# Fitting a minibinder to a bacterial DUF192 domain

The surface this binder covers combines a short helix, nearby loops and a neighbouring strand, with exposed aromatic and aliphatic side chains flanked by arginines. It belongs to a bacterial DUF192 domain-containing protein, and the binder is a three-helix design of 71 residues. All structures and effects described here come from models, with no experimental test.

Target sequence: MPTRHVAIVDETTGRTLAAEARVAERFGERLRGLMFTARLRPGEGLVIVPCASIHMLGMRFPIDAVFFDRAGVVTKVVRGLRPWVGLAFAPRGTRGVAELPLGAAVETEAGHRLRFEPPL

Starting binder: QKITMAELLIIIYALLLIKPKEEARELALKATRRFMEEHGEEDEDWEEGFEEVFRGLAEVVERRARRARRR

The predicted pose of the binder on its target:
Amino acid sequence: MPTRHVAIVDETTGRTLAAEARVAERFGERLRGLMFTARLRPGEGLVIVPCASIHMLGMRFPIDAVFFDRAGVVTKVVRGLRPWVGLAFAPRGTRGVAELPLGAAVETEAGHRLRFEPPL
Amino acid sequence: QKITMAELLIIIYALLLIKPKEEARELALKATRRFMEEHGEEDEDWEEGFEEVFRGLAEVVERRARRARRR
């Protein structure tokens, strides 16, 4: 019921990936994702948990996607997923995904460790 | 085998492309319920999210169909 927000920090680089990302945990929230949303401002994002795949159907803007496991370790990064045509599937062991503004994940790589504040 | 959420969304979109809207909605609801059962999903308000997705995709399909007829 309550929508909560988290900050996302890539501890490996020291960069903040999002200052205030919404967390989608309920099925309806995860189904909708960012579909039909006009944009993400810098510092915004959406964390979808659980999640192991991305579609870009109904999206209006490109995103960077960071998949992570239960320990917060990045399992895959896909940059510049395009509206309508973008599609990605996470490796086994992935817990969720952070959907971020284009360019936010420029220095983040698989194996980096994320920190969520507050914790997921 | 269980389908992913991305595949569910693709199925919903495909249904809108090949069926009348009302029938597509019924079939999409059935597919979504089956997905939730197979994955152990529980969400009392899931239908609101579904309706937002379905309505938005339906509008896109209708808009694109109008454009295609003019060509």

Binder helix 1 lies against target F27, R30, L31, M35, H55 and W84. Helix 2 and the acidic loop after it gather around target F27, while helix 3 runs from there past R32 and F36 to W84. Each mutant is built from, and compared with, the working design, meaning the best so far.

## L8→F

What does an aromatic ring do at this helix 1 position?

Prediction: The modelled interaction is about the same. Binder L8 only grazes target F27 and L31, whereas phenylalanine rests against L31. The firmer contact brings no clear benefit, and leucine stays.

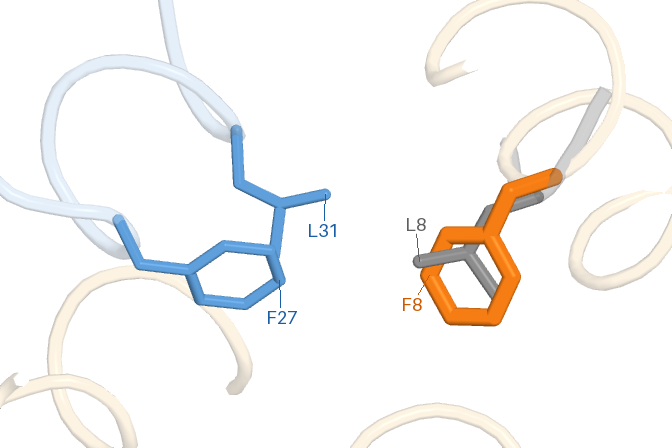
L8→F beside target F27 and L31, with the old side chain gray, the new one orange and target residues blue. Here and below, any dashes link polar atoms that lie close in one sampled model; the discussion ignores those that don't recur across predictions.

## D43→N

Can an amide stand in for this loop carboxylate?

Prediction: The substitution is computed to be unfavorable. Binder D43 forms a salt bridge with target R26 and hydrogen bonds to the F27 and G28 backbone. Asparagine holds no steady contact, and binder D45 also loses R26. The carboxylate probably anchors the loop, so it is kept.

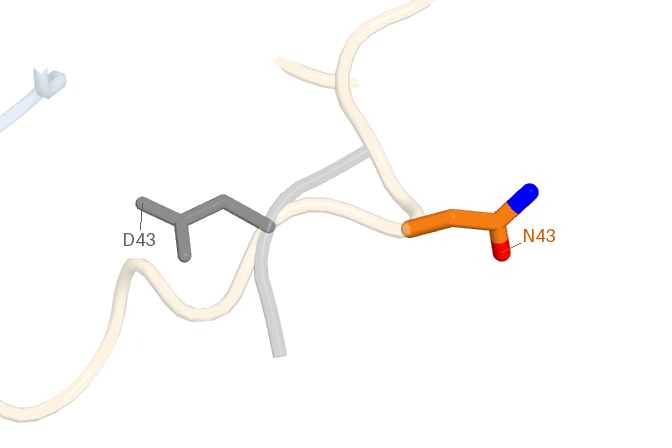
D43→N with the old binder laid onto the new pose, and no target residue near enough to draw.

## V53→H

How does histidine fare in the middle of helix 3?

Prediction: It is expected to destabilize the complex greatly. Binder V53 nestles among target L31, R32 and M35. Histidine loses R32, as does the packing of binder E52. A larger, polar ring seems ill suited to this greasy spot, and valine remains.

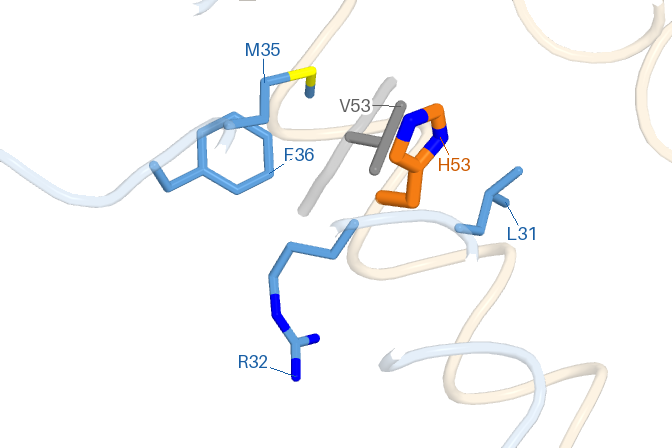
V53→H with target L31, R32, M35 and F36.

## L57→I

Does it matter where this helix 3 side chain branches?

Prediction: The modelled interaction gets weaker. Binder L57 spans target M35, F36 and W84, but isoleucine reaches only M35. Branching nearer the backbone apparently costs it both aromatic partners, so leucine is retained.

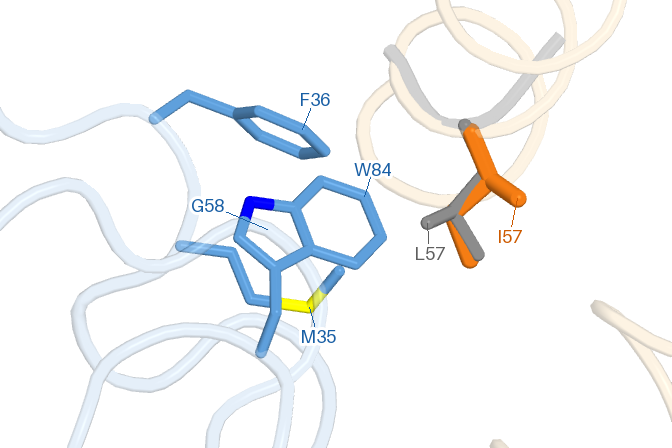
L57→I with target M35, F36, G58 and W84.

## M36→R/G49→D

What follows from adding opposite charges to helices 2 and 3?

Prediction: The pair gives a predicted gain. Binder R36 lies against target F27, as methionine did. Where glycine hardly reached the target, D49 meets G28 and forms a salt bridge with R32. Binder F50 gains target L31, although D43 gives up its bonds to R26 and G28. Neither substitution can be credited alone, and both enter the working design.

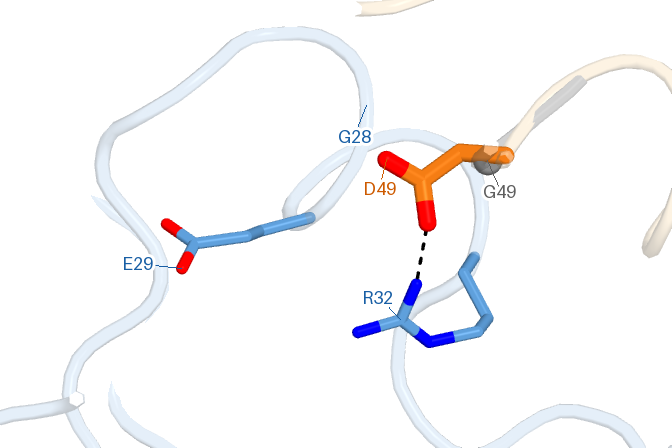
G49→D with target G28, E29 and R32.

## F35→Y

Is there room for a hydroxyl on this helix 2 ring?

Prediction: The change is computed to be essentially neutral. Either ring at binder position 35 sits against target F27, suggesting that the hydroxyl is tolerated but adds little. Phenylalanine stays.

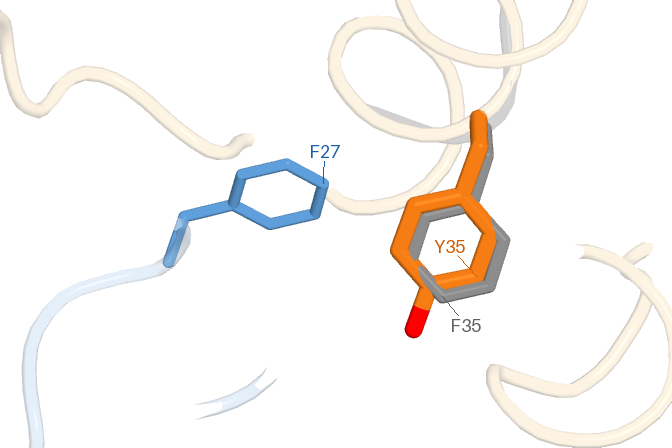
F35→Y with target F27.

## L9→V

What happens when this helix 1 side chain is shortened?

Prediction: Valine is expected to stabilize the complex. Binder L9 touches target L31, M35 and H55, and V9 keeps M35 and H55. Losing a contact does not explain a gain, though the smaller residue may let the helix settle more comfortably. V9 joins the working design.

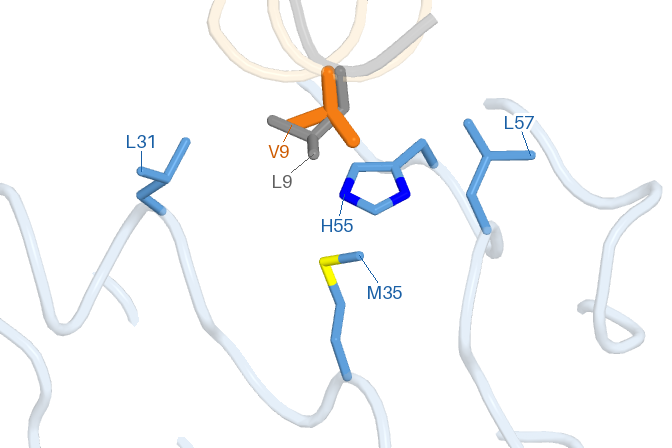
L9→V with target L31, M35, H55 and L57.

## V60→T

How does a polar residue of similar shape behave late in helix 3?

Prediction: There is no appreciable computed change. Threonine leans on target W84 just as valine does, so shape may matter more than polarity here. Elsewhere, binder V9 gains target L57 and binder D45 loses target R26. V60 is kept.

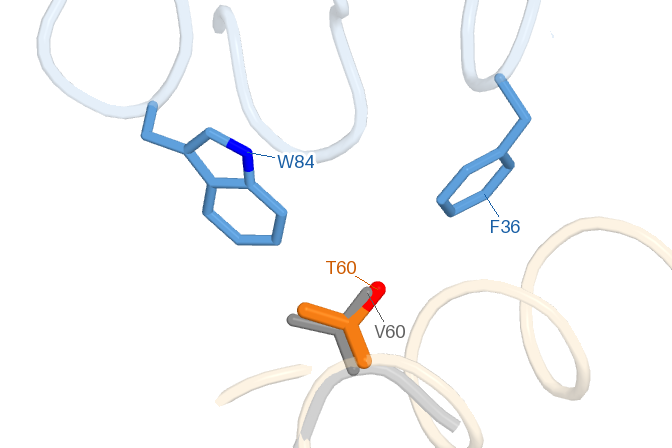
V60→T with target F36 and W84.

## F35→S/F50→L

What if phenylalanines in helices 2 and 3 both become smaller?

Prediction: The result is a predicted loss. Binder S35 no longer holds target F27, while L50 still reaches target L31. Binder T4 also loses target F89, and A6 its backbone hydrogen bond to target S53. Uncovering F27 is a plausible cause, but the substitutions are not separated, and neither is adopted.

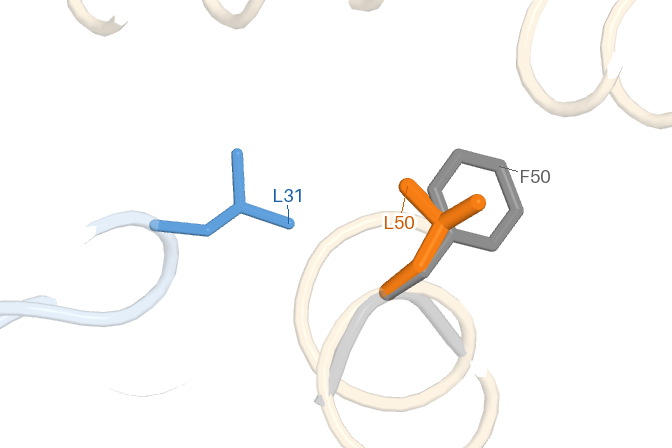
F50→L with target L31.

## F35→E/G56→Y

How does an acid in helix 2 combine with a new ring in helix 3?

Prediction: The modelled interaction gets much weaker. Binder E35 scarcely reaches target F27. Y56, replacing a glycine that only brushed target F36, contacts M35 and F36 and hydrogen bonds to the G58 backbone. However, binder V9, F50 and L57 each lose hydrophobic packing. Crowding by tyrosine, the missing ring at 35, or both could be responsible. The pair is dropped.

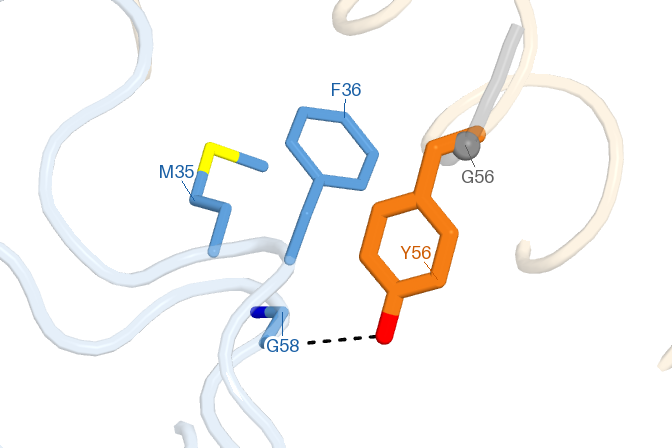
G56→Y with target M35, F36 and G58.

## L57→Y

What does tyrosine make of this helix 3 site?

Prediction: It is computed to be unfavorable. Like leucine, it touches target M35 and F36, and it adds a hydrogen bond to the backbone of target L57. Yet binder V9 loses target M35, and binder Y13 loses target L57. Together with the isoleucine result, this suggests a site fitted to leucine's shape, and leucine stays.

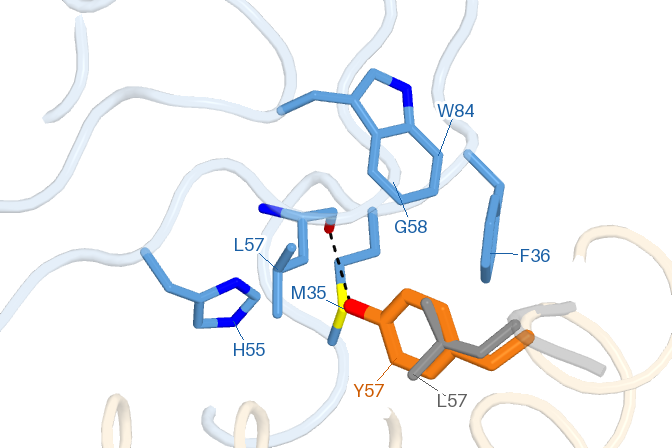
Binder L57→Y with target M35, F36, H55, L57, G58 and W84.

## D49→L

What comes of exchanging this helix 3 acid for a hydrophobe?

Prediction: The modelled interaction holds roughly level. Leucine gives up the salt bridge to target R32 and instead lies along G28, E29 and R32. Packing can apparently replace the charge pair. D49 remains in the working design.

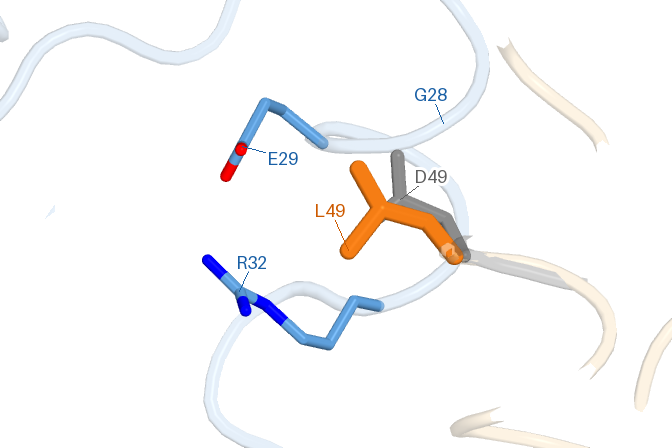
D49→L with target G28, E29 and R32.

## L8→R

How is a positive charge received in helix 1?

Prediction: This is a large predicted loss. Leucine skims target F27 and L31, and arginine skims only L31, so direct contacts explain little. A charge may be costly among hydrophobic neighbours, where phenylalanine was tolerated. L8 is retained.

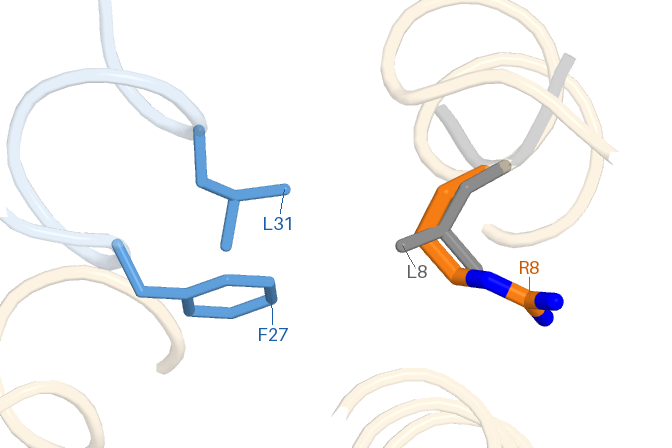
L8→R with target F27 and L31.

## Y13→F

Does the hydroxyl on this helix 1 tyrosine matter?

Prediction: Removing it makes little computed difference. Both rings contact target L57 and W84, so the ring probably does the work. Binder L57 picks up W84 as binder R64 releases it. Tyrosine stays.

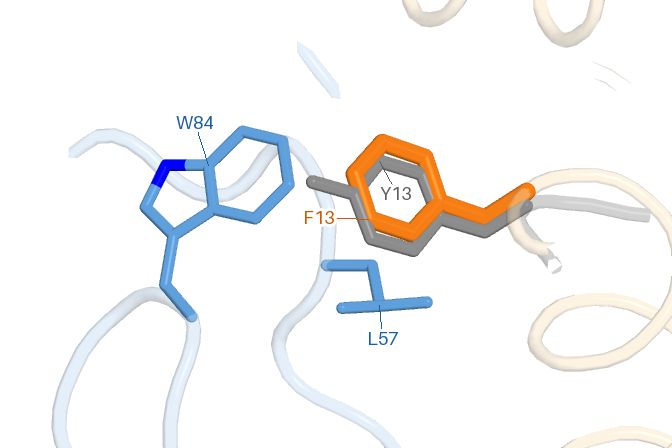
Y13→F with target L57 and W84.

## V9→L/R55→E

What if leucine returns to helix 1 while a helix 3 charge is reversed?

Prediction: The pair is expected to destabilize the complex. Binder L9 regains target L31, while neither residue at binder position 55 steadily touches the target. This agrees with the earlier preference for valine, though the charge reversal may contribute. Neither substitution is kept.

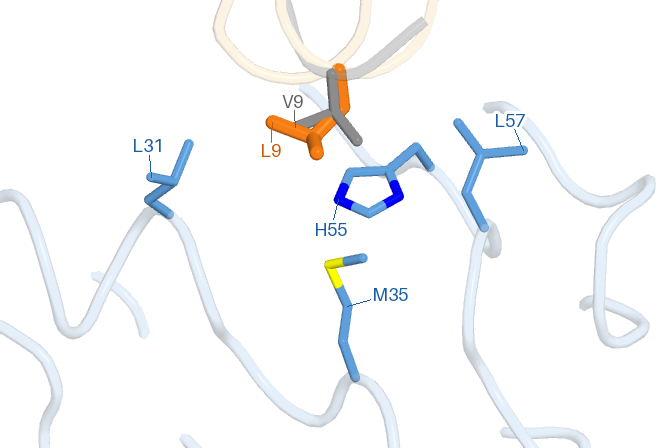
V9→L with target L31, M35, H55 and L57.

## W46→R/R64→Q

What happens when both ends of helix 3 change?

Prediction: The mutant is computed to be strongly unfavorable. Binder W46 lay against target F27, whereas R46 brings positive charge close to target R26. The binder loop loses D43's grip on F27 and D45's salt bridge, and Q64 lacks arginine's contact with target W84. Repulsion and lost packing are likely causes, but their shares are unknown. The working design stands.

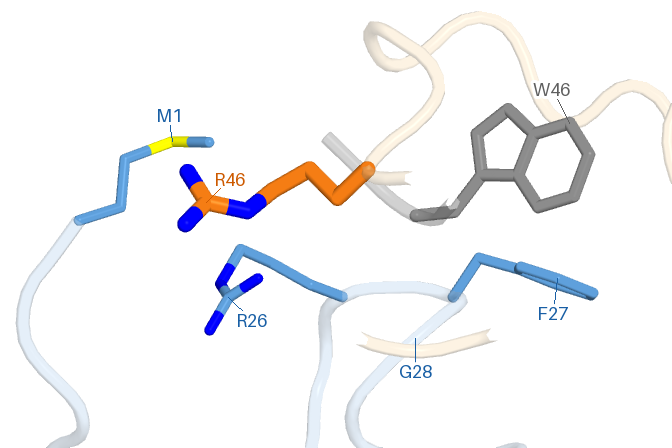
W46→R with target M1, R26, F27 and G28.

## R36→H/D45→N

How do histidine in helix 2 and an amide in the loop fare together?

Prediction: The modelled interaction weakens. Binder H36 still meets target F27, but N45 loses the salt bridge to target R26, which D43 takes up. Binder F50 also leaves target L31. With R26 still paired, the cause is unclear, and both substitutions are set aside.

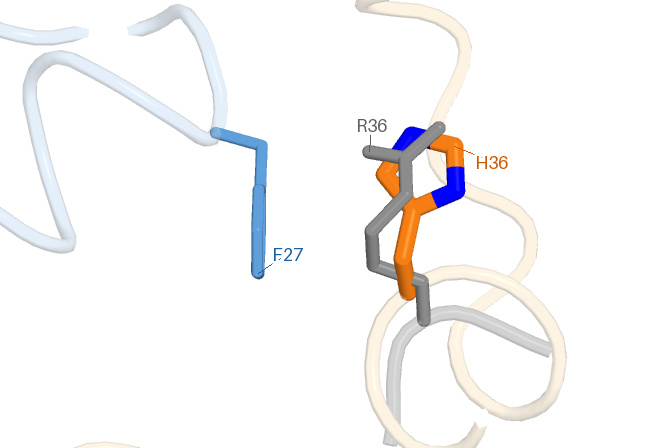
R36→H with target F27.

## L8→P

What does proline do within helix 1?

Prediction: It is expected to destabilize the complex severely. Proline touches target L31 more firmly than leucine does, but binder T4 and E7 lose target F89, and F50 loses L31. Lacking a backbone NH, proline probably distorts the helix. Leucine stays.

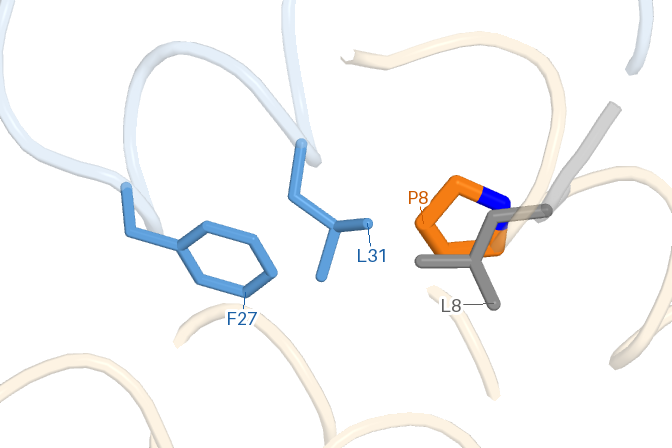
L8→P with target F27 and L31.

## The resulting design

The overall best carries L9→V/M36→R/G49→D. It is computed to be far more favorable than the start, with a confidently modelled interface.

Final binder: QKITMAELVIIIYALLLIKPKEEARELALKATRRFREEHGEEDEDWEEDFEEVFRGLAEVVERRARRARRR

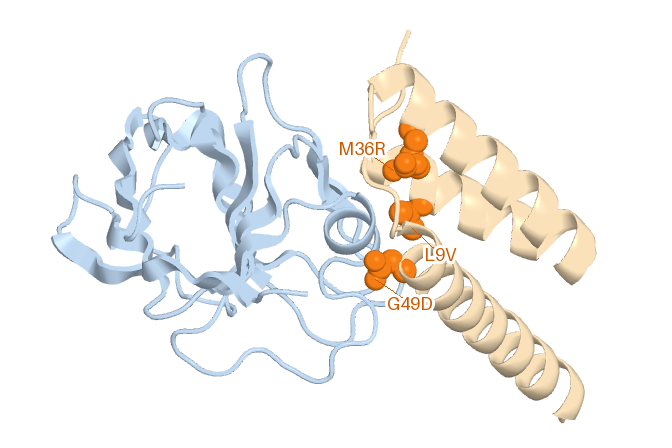
The final complex, with the target pale blue, the binder pale orange and side chains that differ from the start as orange spheres.

## What this target wants

The predictions favor surrounding target F27, here with binder M5, T32, F35, R36 and W46. Phenylalanine or tyrosine serves at 35, while the mutants that remove the ring at 35 or 46, always alongside another substitution, show predicted losses.

Against target L31, M35 and F36, the models prefer closely fitted hydrophobes: valine at binder positions 9 and 53, and leucine at 57. Target W84 accepts tyrosine or phenylalanine at binder 13 and valine or threonine at 60. In the final model, binder T4, A6 and E7 extend the interface to target S53–H55 and F89.

Binder acids D43, D45, E41 and E52 line the rim near target R26, R30 and R32. Aspartate is favored over asparagine at 43, while 49 takes aspartate or leucine about equally.

The predictions argue against arginine or proline at binder 8, histidine at 53, isoleucine or tyrosine at 57 and, less certainly, bulk at 56 or positive charge beside target R26. On this surface, a new contact is no assurance of a predicted gain, especially when neighbouring residues lose theirs.